# Editing a minibinder against a Fic family protein

The target, a Fic family protein from Bacteroidota, possibly a single domain of it: MVQQELAEPTLYSRVLKIVDEKARSRKEISTALNQLSISGQLNVTINSLLDHGLIEWTIPDVPHSPKQQYRITRKGQGFLDLLK

The starting design, a 93-residue minibinder: SAEIIKRLKKAISEGADALFDEIEKVLEEFVEEGKDPKAKKVLEDFRKFRKKMNEKYKEVKKSGSEKLMKKFKEEVGNGLVFYLMDIWDLLPQ

Co-folded model of the target and the binder:
């Protein structure tokens, strides 16, 4: 029987899965992770995913827009497929 | 690139030790190819990470704490995924 998972889901893969279906705001991602508030670890995770081009802003010309959301990129979808 | 992805998928399924080995091999191949100057720094950082995790494993194992071991495994997994993201950046597009 061929096995196995390396480990339990990481925050990176959880965030990627959340935004894979639909663009989400930072608060929506936090809520989907069952966090009461946006954690510092979530902020680091989102910034790392942005830096690696795995997710992107939906409103790139207004970084601090109150309507800003994050969506998965094609590169991000490929990376998510690698992890499963 | 397809061969590297296949190797990484196999290592992920085999577990953390296999993935540590395969990430290092892939990074060494990137450095030897010399196509992206960032590869050398990534490899150096990965080797430091690997050494740190090996040292921490010994301490956590000595503690006998299942809680600390669970937290350690989470730290290892997060780090390995981070370096997989670095490799993903270094792959030819």
């Amino acid at each position: 029987m061929v096995q196995q998972e390396l480990a339990e889901p990481t925050l990176y893969s959880r965030v990627l899965k959340i935004v894979d279906e639909k663009a989400r705001s930072r608060k929506e991602i936090s809520t989907a992770l069952n966090q009461l508030s946006i954690s510092g670890q979530l902020n680091v995770t989102i910034n790392s995913l942005l830096d690696h081009g795995l997710i992107e802003w939906t409103i790139p010309d207004v970084p601090h827009s109150p309507k800003q959301q994050y969506r998965i990129t094609r590169k991000g979808q490929g990376f998510l497929d690698l992890l499963k | 690139s397809a061969e590297i992805i296949k190797r990484l998928k196999k290592a992920i399924s085999e577990g953390a030790d296999a993935l540590f080995d395969e990430i290092e091999k892939v990074l060494e191949e990137f450095v030897e190819e010399g196509k992206d100057p960032k590869a050398k720094k990534v490899l150096e950082d990965f080797r430091k990470f690997r050494k740190k995790m090996n040292e921490k494993y010994k301490e956590v194992k000595k503690s006998g704490s299942e809680k600390l071991m669970k937290k350690f495994k989470e730290e290892v997994g997060n780090g390995l995924v981070f370096y997989l993201m670095d490799i993903w950046d270094l792959l030819p597009q």

The site combined a largely hydrophobic helical surface, including the target's Tyr12, His52, Phe79 and Leu82, with its N-terminal stretch. The binder met it mainly through helix 4, with help from helices 1 and 2. All structures and binding outcomes here were computed rather than measured.

## Round 1: I5M and I12K

In helix 1, the binder's Ile5 grazed the target's Leu82, while Ile12 packed against it. Under I5M and I12K, predicted binding was impaired.

Met5 packed on Leu82, and Lys12 shifted to the target's Leu83, hydrogen-bonding to its backbone. A charge among leucines may have been costly, but neither edit was tested alone.

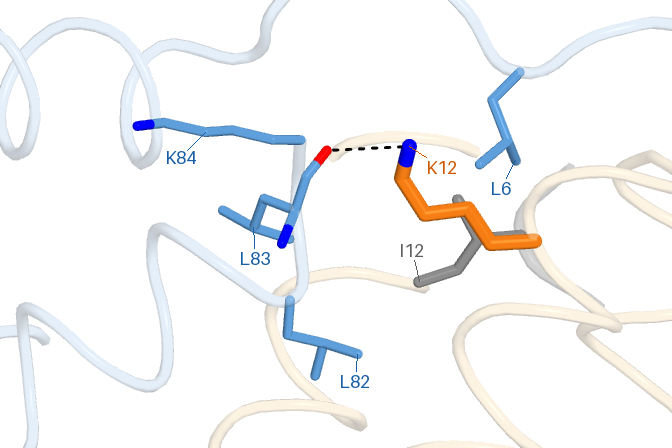
I12K beside the target's Leu82 and Leu83, with the old side chain gray, the new one orange and target residues blue. These views use one predicted model apiece and draw its polar contacts as dashes; the text goes by what most predictions agree on, which may be fewer bonds.

## Round 2: F82W and D86E

In helix 4, the binder's Phe82 brushed the target's Tyr12, Ser48 and His52, and Asp86 hydrogen-bonded to His52. With F82W and D86E, the modelled grip tightened, and both edits were carried forward.

Trp82 packed on His52, while Glu86 kept the hydrogen bond. A broader ring and a longer acid could each have suited the histidine, so the credit stayed with the pair.

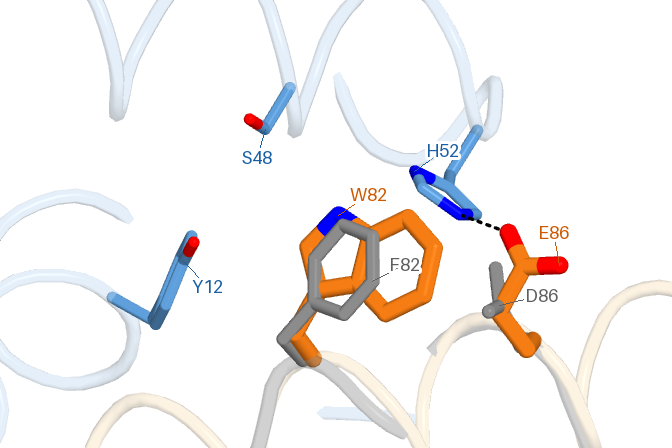
F82W and D86E with the target's Tyr12, Ser48 and His52.

## Round 3: I12F and K73L

The binder's Ile12 lay against the target's Leu6 and Leu82, and Lys73, in helix 4, against Val2. I12F with K73L sent predicted binding below the best design so far.

Phe12 traded Leu82 for Leu83, and Leu73 scarcely reached Val2. Either loss could have mattered.

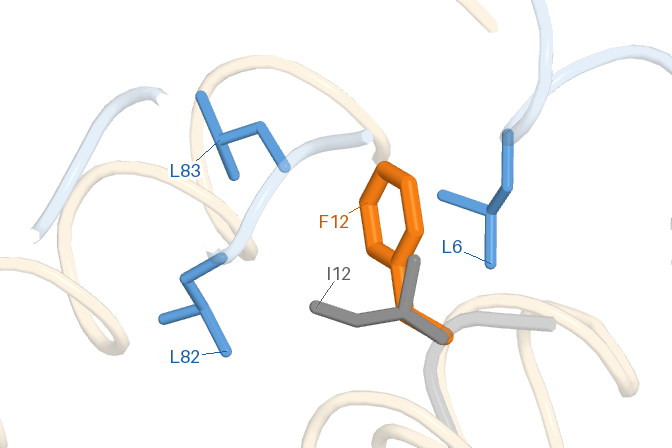
I12F with the target's Leu6, Leu82 and Leu83.

## Round 4: M85I

The binder's Met85, in helix 4, nestled among the target's Tyr12, His52, Leu54 and Phe79. Given M85I, the target was predicted to find the binder a much looser partner.

Ile85 touched the same residues, so contacts did not explain the drop. Branched isoleucine perhaps fitted less well than slender, flexible methionine.

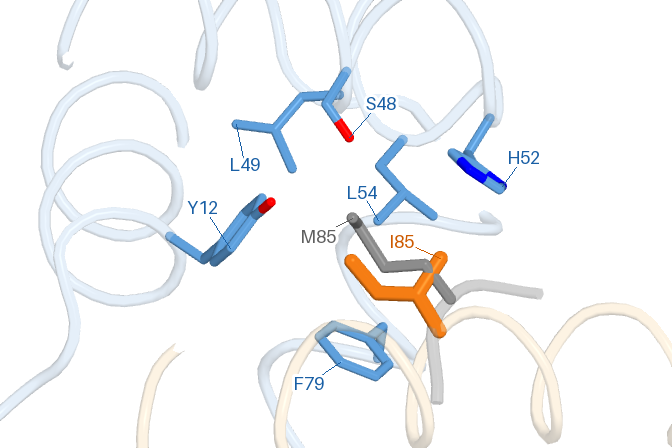
M85I among the target's Tyr12, His52, Leu54 and Phe79.

## Round 5: L84F

The binder's Leu84, also in helix 4, rested on the target's Phe79. Under L84F, computed binding was severely impaired.

Phe84 kept Phe79 and added Leu83, but the binder's Ile12 lost the target's Leu6 and Leu82. The ring probably crowded the interface and displaced neighbouring packing.

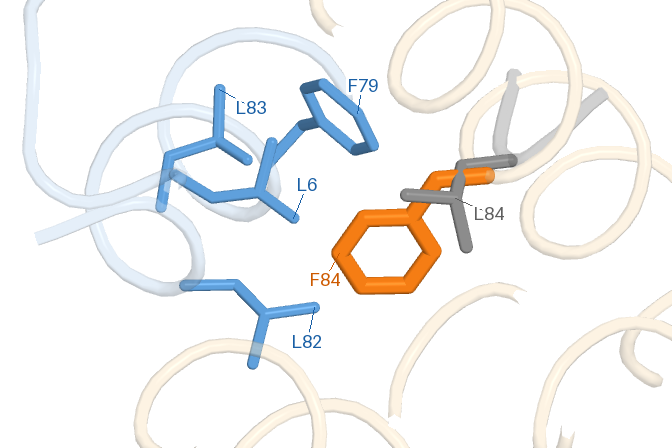
L84F with the target's Leu6, Phe79, Leu82 and Leu83.

## Round 6: N78Q

The binder's Asn78, in helix 4, only skimmed the target's Thr10, Leu11 and Tyr12. The predicted grip of the N78Q variant tightened, and it became the best design so far.

Gln78 packed on Leu11 and Tyr12 and hydrogen-bonded to their backbone and to Thr45. The binder's Trp82 also gained Tyr12, although Ile12 lost Leu6. One extra methylene apparently brought the amide within reach of its partners.

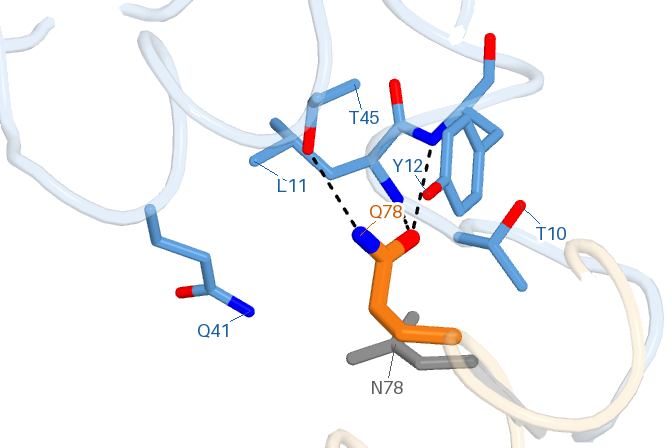
N78Q with the target's Thr10, Leu11, Tyr12 and Thr45.

## Round 7: K9R and I12L

In helix 1, the binder's Lys9 packed on the target's Leu82, and Ile12 on Leu82 and Leu83. K9R with I12L left predicted binding about level, and neither was kept.

The packing survived, and Arg9 added a hydrogen bond to the backbone of the target's Asp81. These similar side chains seemed to do similar jobs.

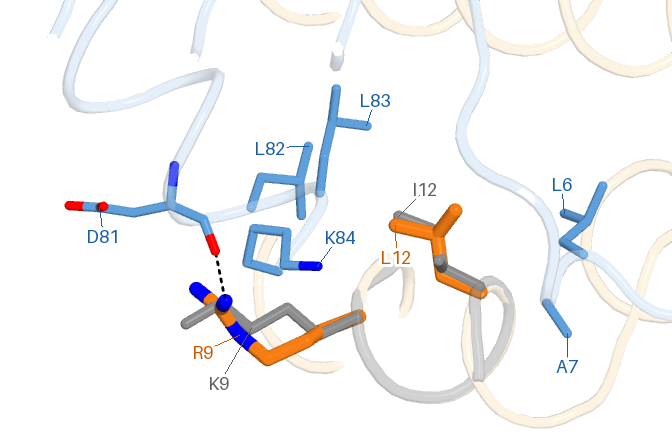
K9R and I12L with the target's Asp81, Leu82 and Leu83.

## Round 8: G15Q

The binder's Gly15, in a loop, made glancing contact with the target's Val2, Gln4 and Leu6. Given G15Q, the target was expected to find an essentially unchanged partner, and glycine stayed.

Gln15 packed on the target's Gln3, but contact with this possibly mobile terminus seemed worth little.

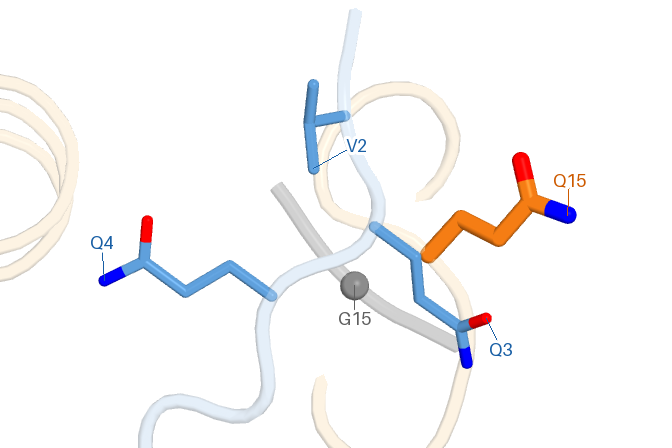
G15Q with the target's Val2, Gln3 and Gln4.

## Round 9: S13E and M85T

The binder's Ser13, in helix 1, had no lasting target contact, while Met85 sat between the target's Tyr12, His52, Leu54 and Phe79. Under S13E and M85T, predicted binding was greatly impaired.

Glu13 found no steady partner either. Thr85 hydrogen-bonded to His52 but lost Tyr12. The binder's Gln78 also lost its bond to Tyr12, and Trp82 its packing on His52. Small, polar threonine was the likelier cause, though it was not isolated.

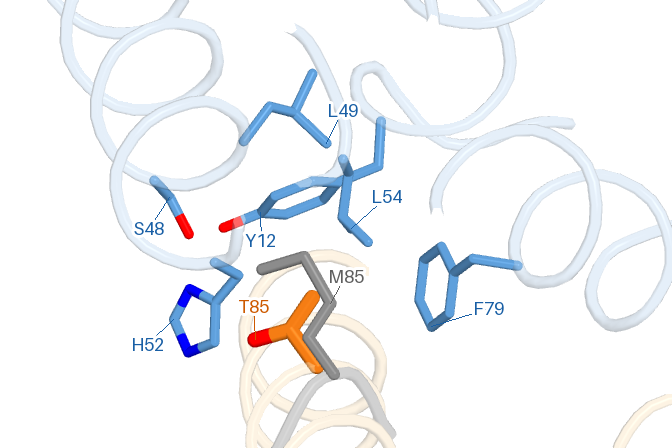
M85T among the target's Tyr12, His52, Leu54 and Phe79.

## Round 10: A16S

The binder's Ala16, in helix 2, lightly touched the target's Val2 and Leu6. With A16S, the modelled grip neither tightened nor loosened appreciably, and alanine remained.

Ser16 hydrogen-bonded to the backbone of the target's Val2 and Gln4. These bonds may merely have replaced bonds to water.

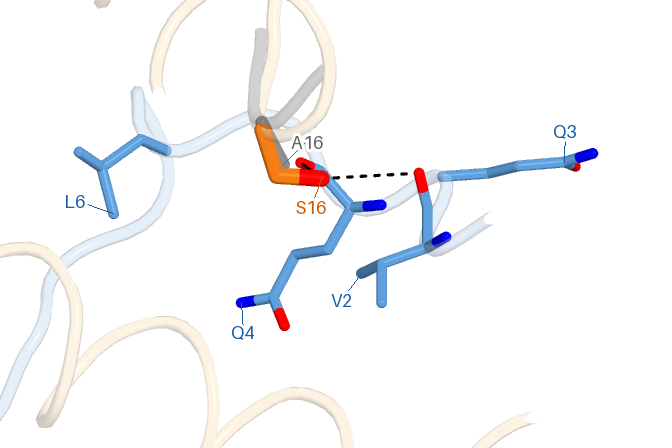
A16S with the target's Val2, Gln4 and Leu6.

## Round 11: Q78D

The binder's Gln78 was hydrogen-bonded to the target's Thr45 and the backbone of Leu11 and Tyr12. Q78D brought predicted binding down against the best design so far.

Asp78 made only faint contact, and the binder's Trp82 lost Tyr12. Like asparagine, aspartate was probably too short, and it also lacked a hydrogen-bond donor.

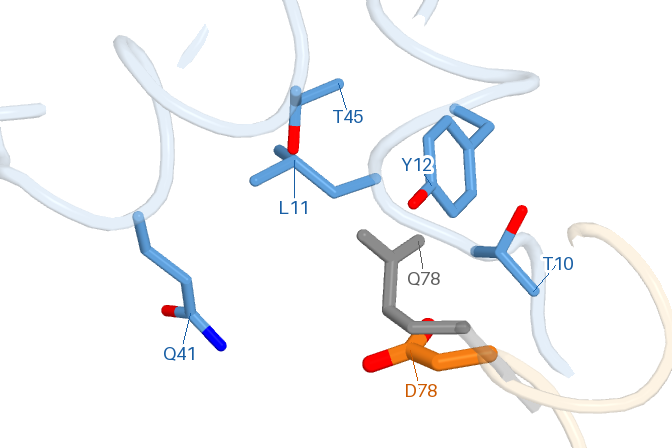
Q78D with the target's Leu11, Tyr12 and Thr45.

## Round 12: Q78V

Besides hydrogen bonding, the binder's Gln78 packed on the target's Leu11 and Tyr12. Given Q78V, the target was predicted to find a looser partner.

Val78 packed only on the target's Thr10. A short hydrocarbon apparently could not replace glutamine's reach and polar tip.

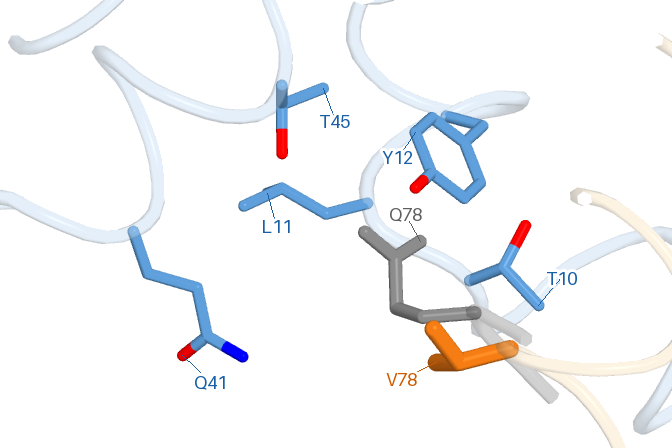
Q78V with the target's Thr10, Leu11, Tyr12 and Thr45.

## Round 13: W88Y

The binder's Trp88, in helix 4, covered the target's Lys75, Gly78, Phe79 and Leu82 and hydrogen-bonded to the Lys75 backbone. Under W88Y, computed binding was roughly preserved, and tryptophan was retained.

Tyr88 packed on Lys75 and Phe79, bonding to the Phe79 backbone instead. Either aromatic ring with a donor seemed adequate.

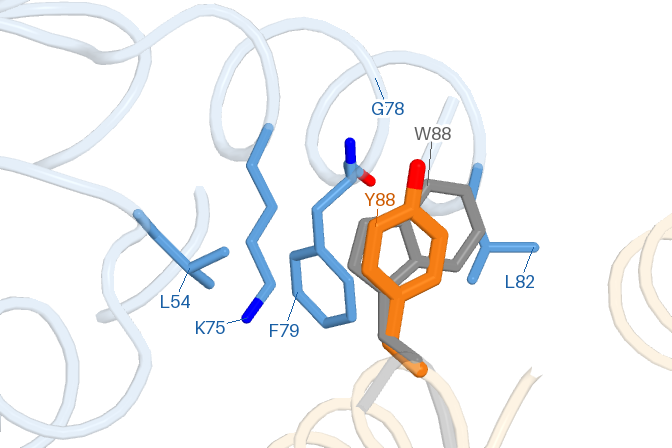
W88Y with the target's Lys75, Gly78, Phe79 and Leu82.

## Round 14: K9R

The binder's Lys9 leaned on the target's Leu82. With K9R alone, the predicted grip held about steady, and lysine stayed.

Arg9 kept that packing and again bonded to the target's Asp81 backbone, to no evident benefit. Read with round 7, this suggested that I12L was also near neutral.

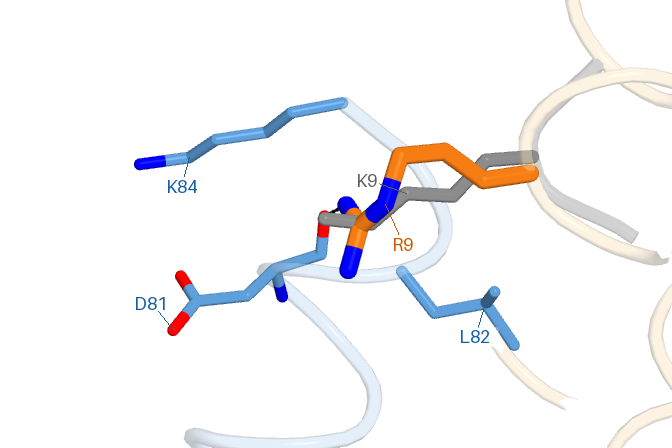
K9R with the target's Asp81 and Leu82.

## Round 15: E14D and M85L

The binder's Glu14, in helix 1, grazed the target's Gln3, and Met85 packed on Tyr12, His52, Leu54 and Phe79. E14D with M85L sent predicted binding far below the best design so far.

Asp14 had no stable contact. Leu85 kept methionine's partners, but the binder's Trp82 lost His52, and Trp88 lost its bond to Lys75. Although M85L was not isolated, the result fitted a pocket that disfavored branched side chains.

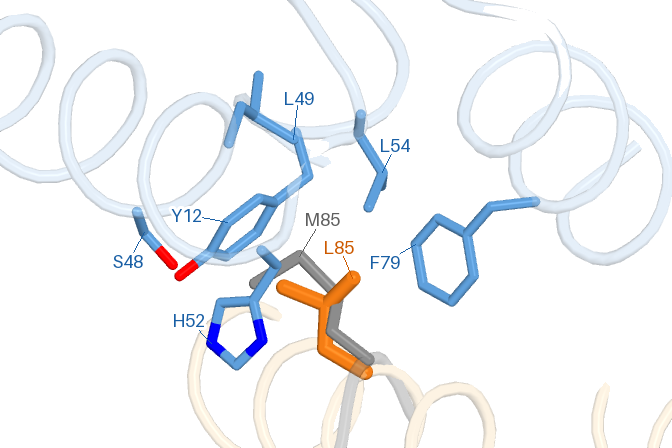
M85L among the target's Tyr12, His52, Leu54 and Phe79.

## Round 16: L84Y

The binder's Leu84 sat against the target's Phe79. Given L84Y, the target was predicted to find a far looser partner.

The variant could not be placed reliably on the target, so its contacts were unknown. As with phenylalanine, the ring was plausibly too bulky.

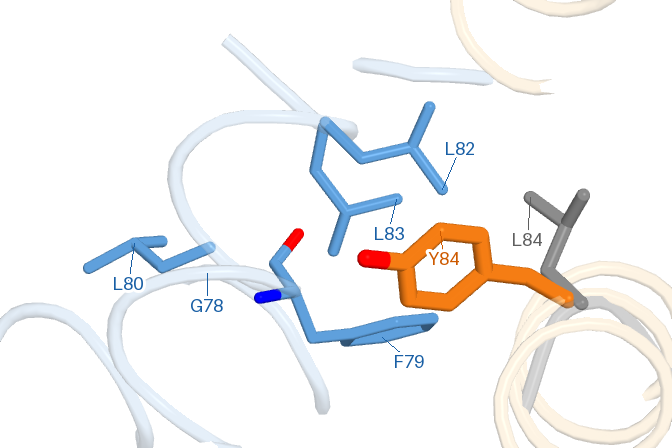
L84Y laid onto the earlier design's pose, with the target's Phe79, Leu82 and Leu83.

## The final design

The best design overall came from round 6 and carried N78Q, F82W and D86E. It was predicted to bind far better than the start, with a confidently modelled interface.

Its sequence: SAEIIKRLKKAISEGADALFDEIEKVLEEFVEEGKDPKAKKVLEDFRKFRKKMNEKYKEVKKSGSEKLMKKFKEEVGQGLVWYLMEIWDLLPQ

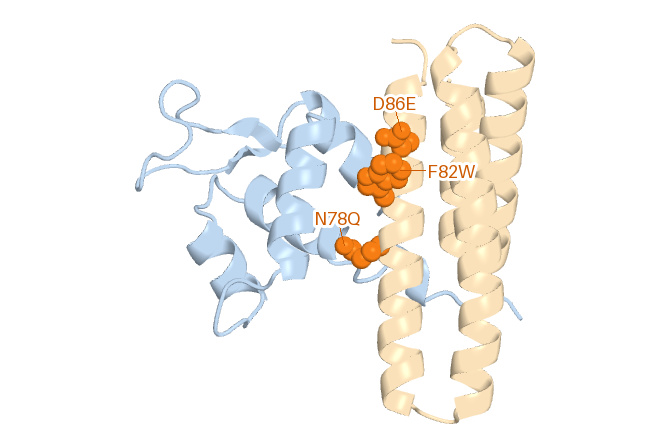
The final complex, with the target pale blue, the binder pale orange and side chains changed from the start as orange spheres.

## What this target wants

The predictions favored an interface carried by the binder's helix 4. They preferred unbranched methionine at 85, among the target's Tyr12, His52, Leu54 and Phe79, and leucine at 84, against Phe79. At 78 they favored glutamine, long enough to bond to the target's backbone and Thr45. Trp82 and Glu86 were favored as a pair around the target's His52, and position 88 accepted tryptophan or tyrosine.

The binder's Leu19, Leu80 and Val81 supplied further packing, and Asp89 a salt bridge to the target's Lys75, but none was varied. In helix 1, lysine or arginine served at 9, and isoleucine or leucine at 12.

The predictions argued against branched residues at 85, aromatic rings at 84, short side chains at 78 and, less certainly, lysine or phenylalanine at 12. Extra contacts from positions 9, 15 and 16 brought no clear predicted gain.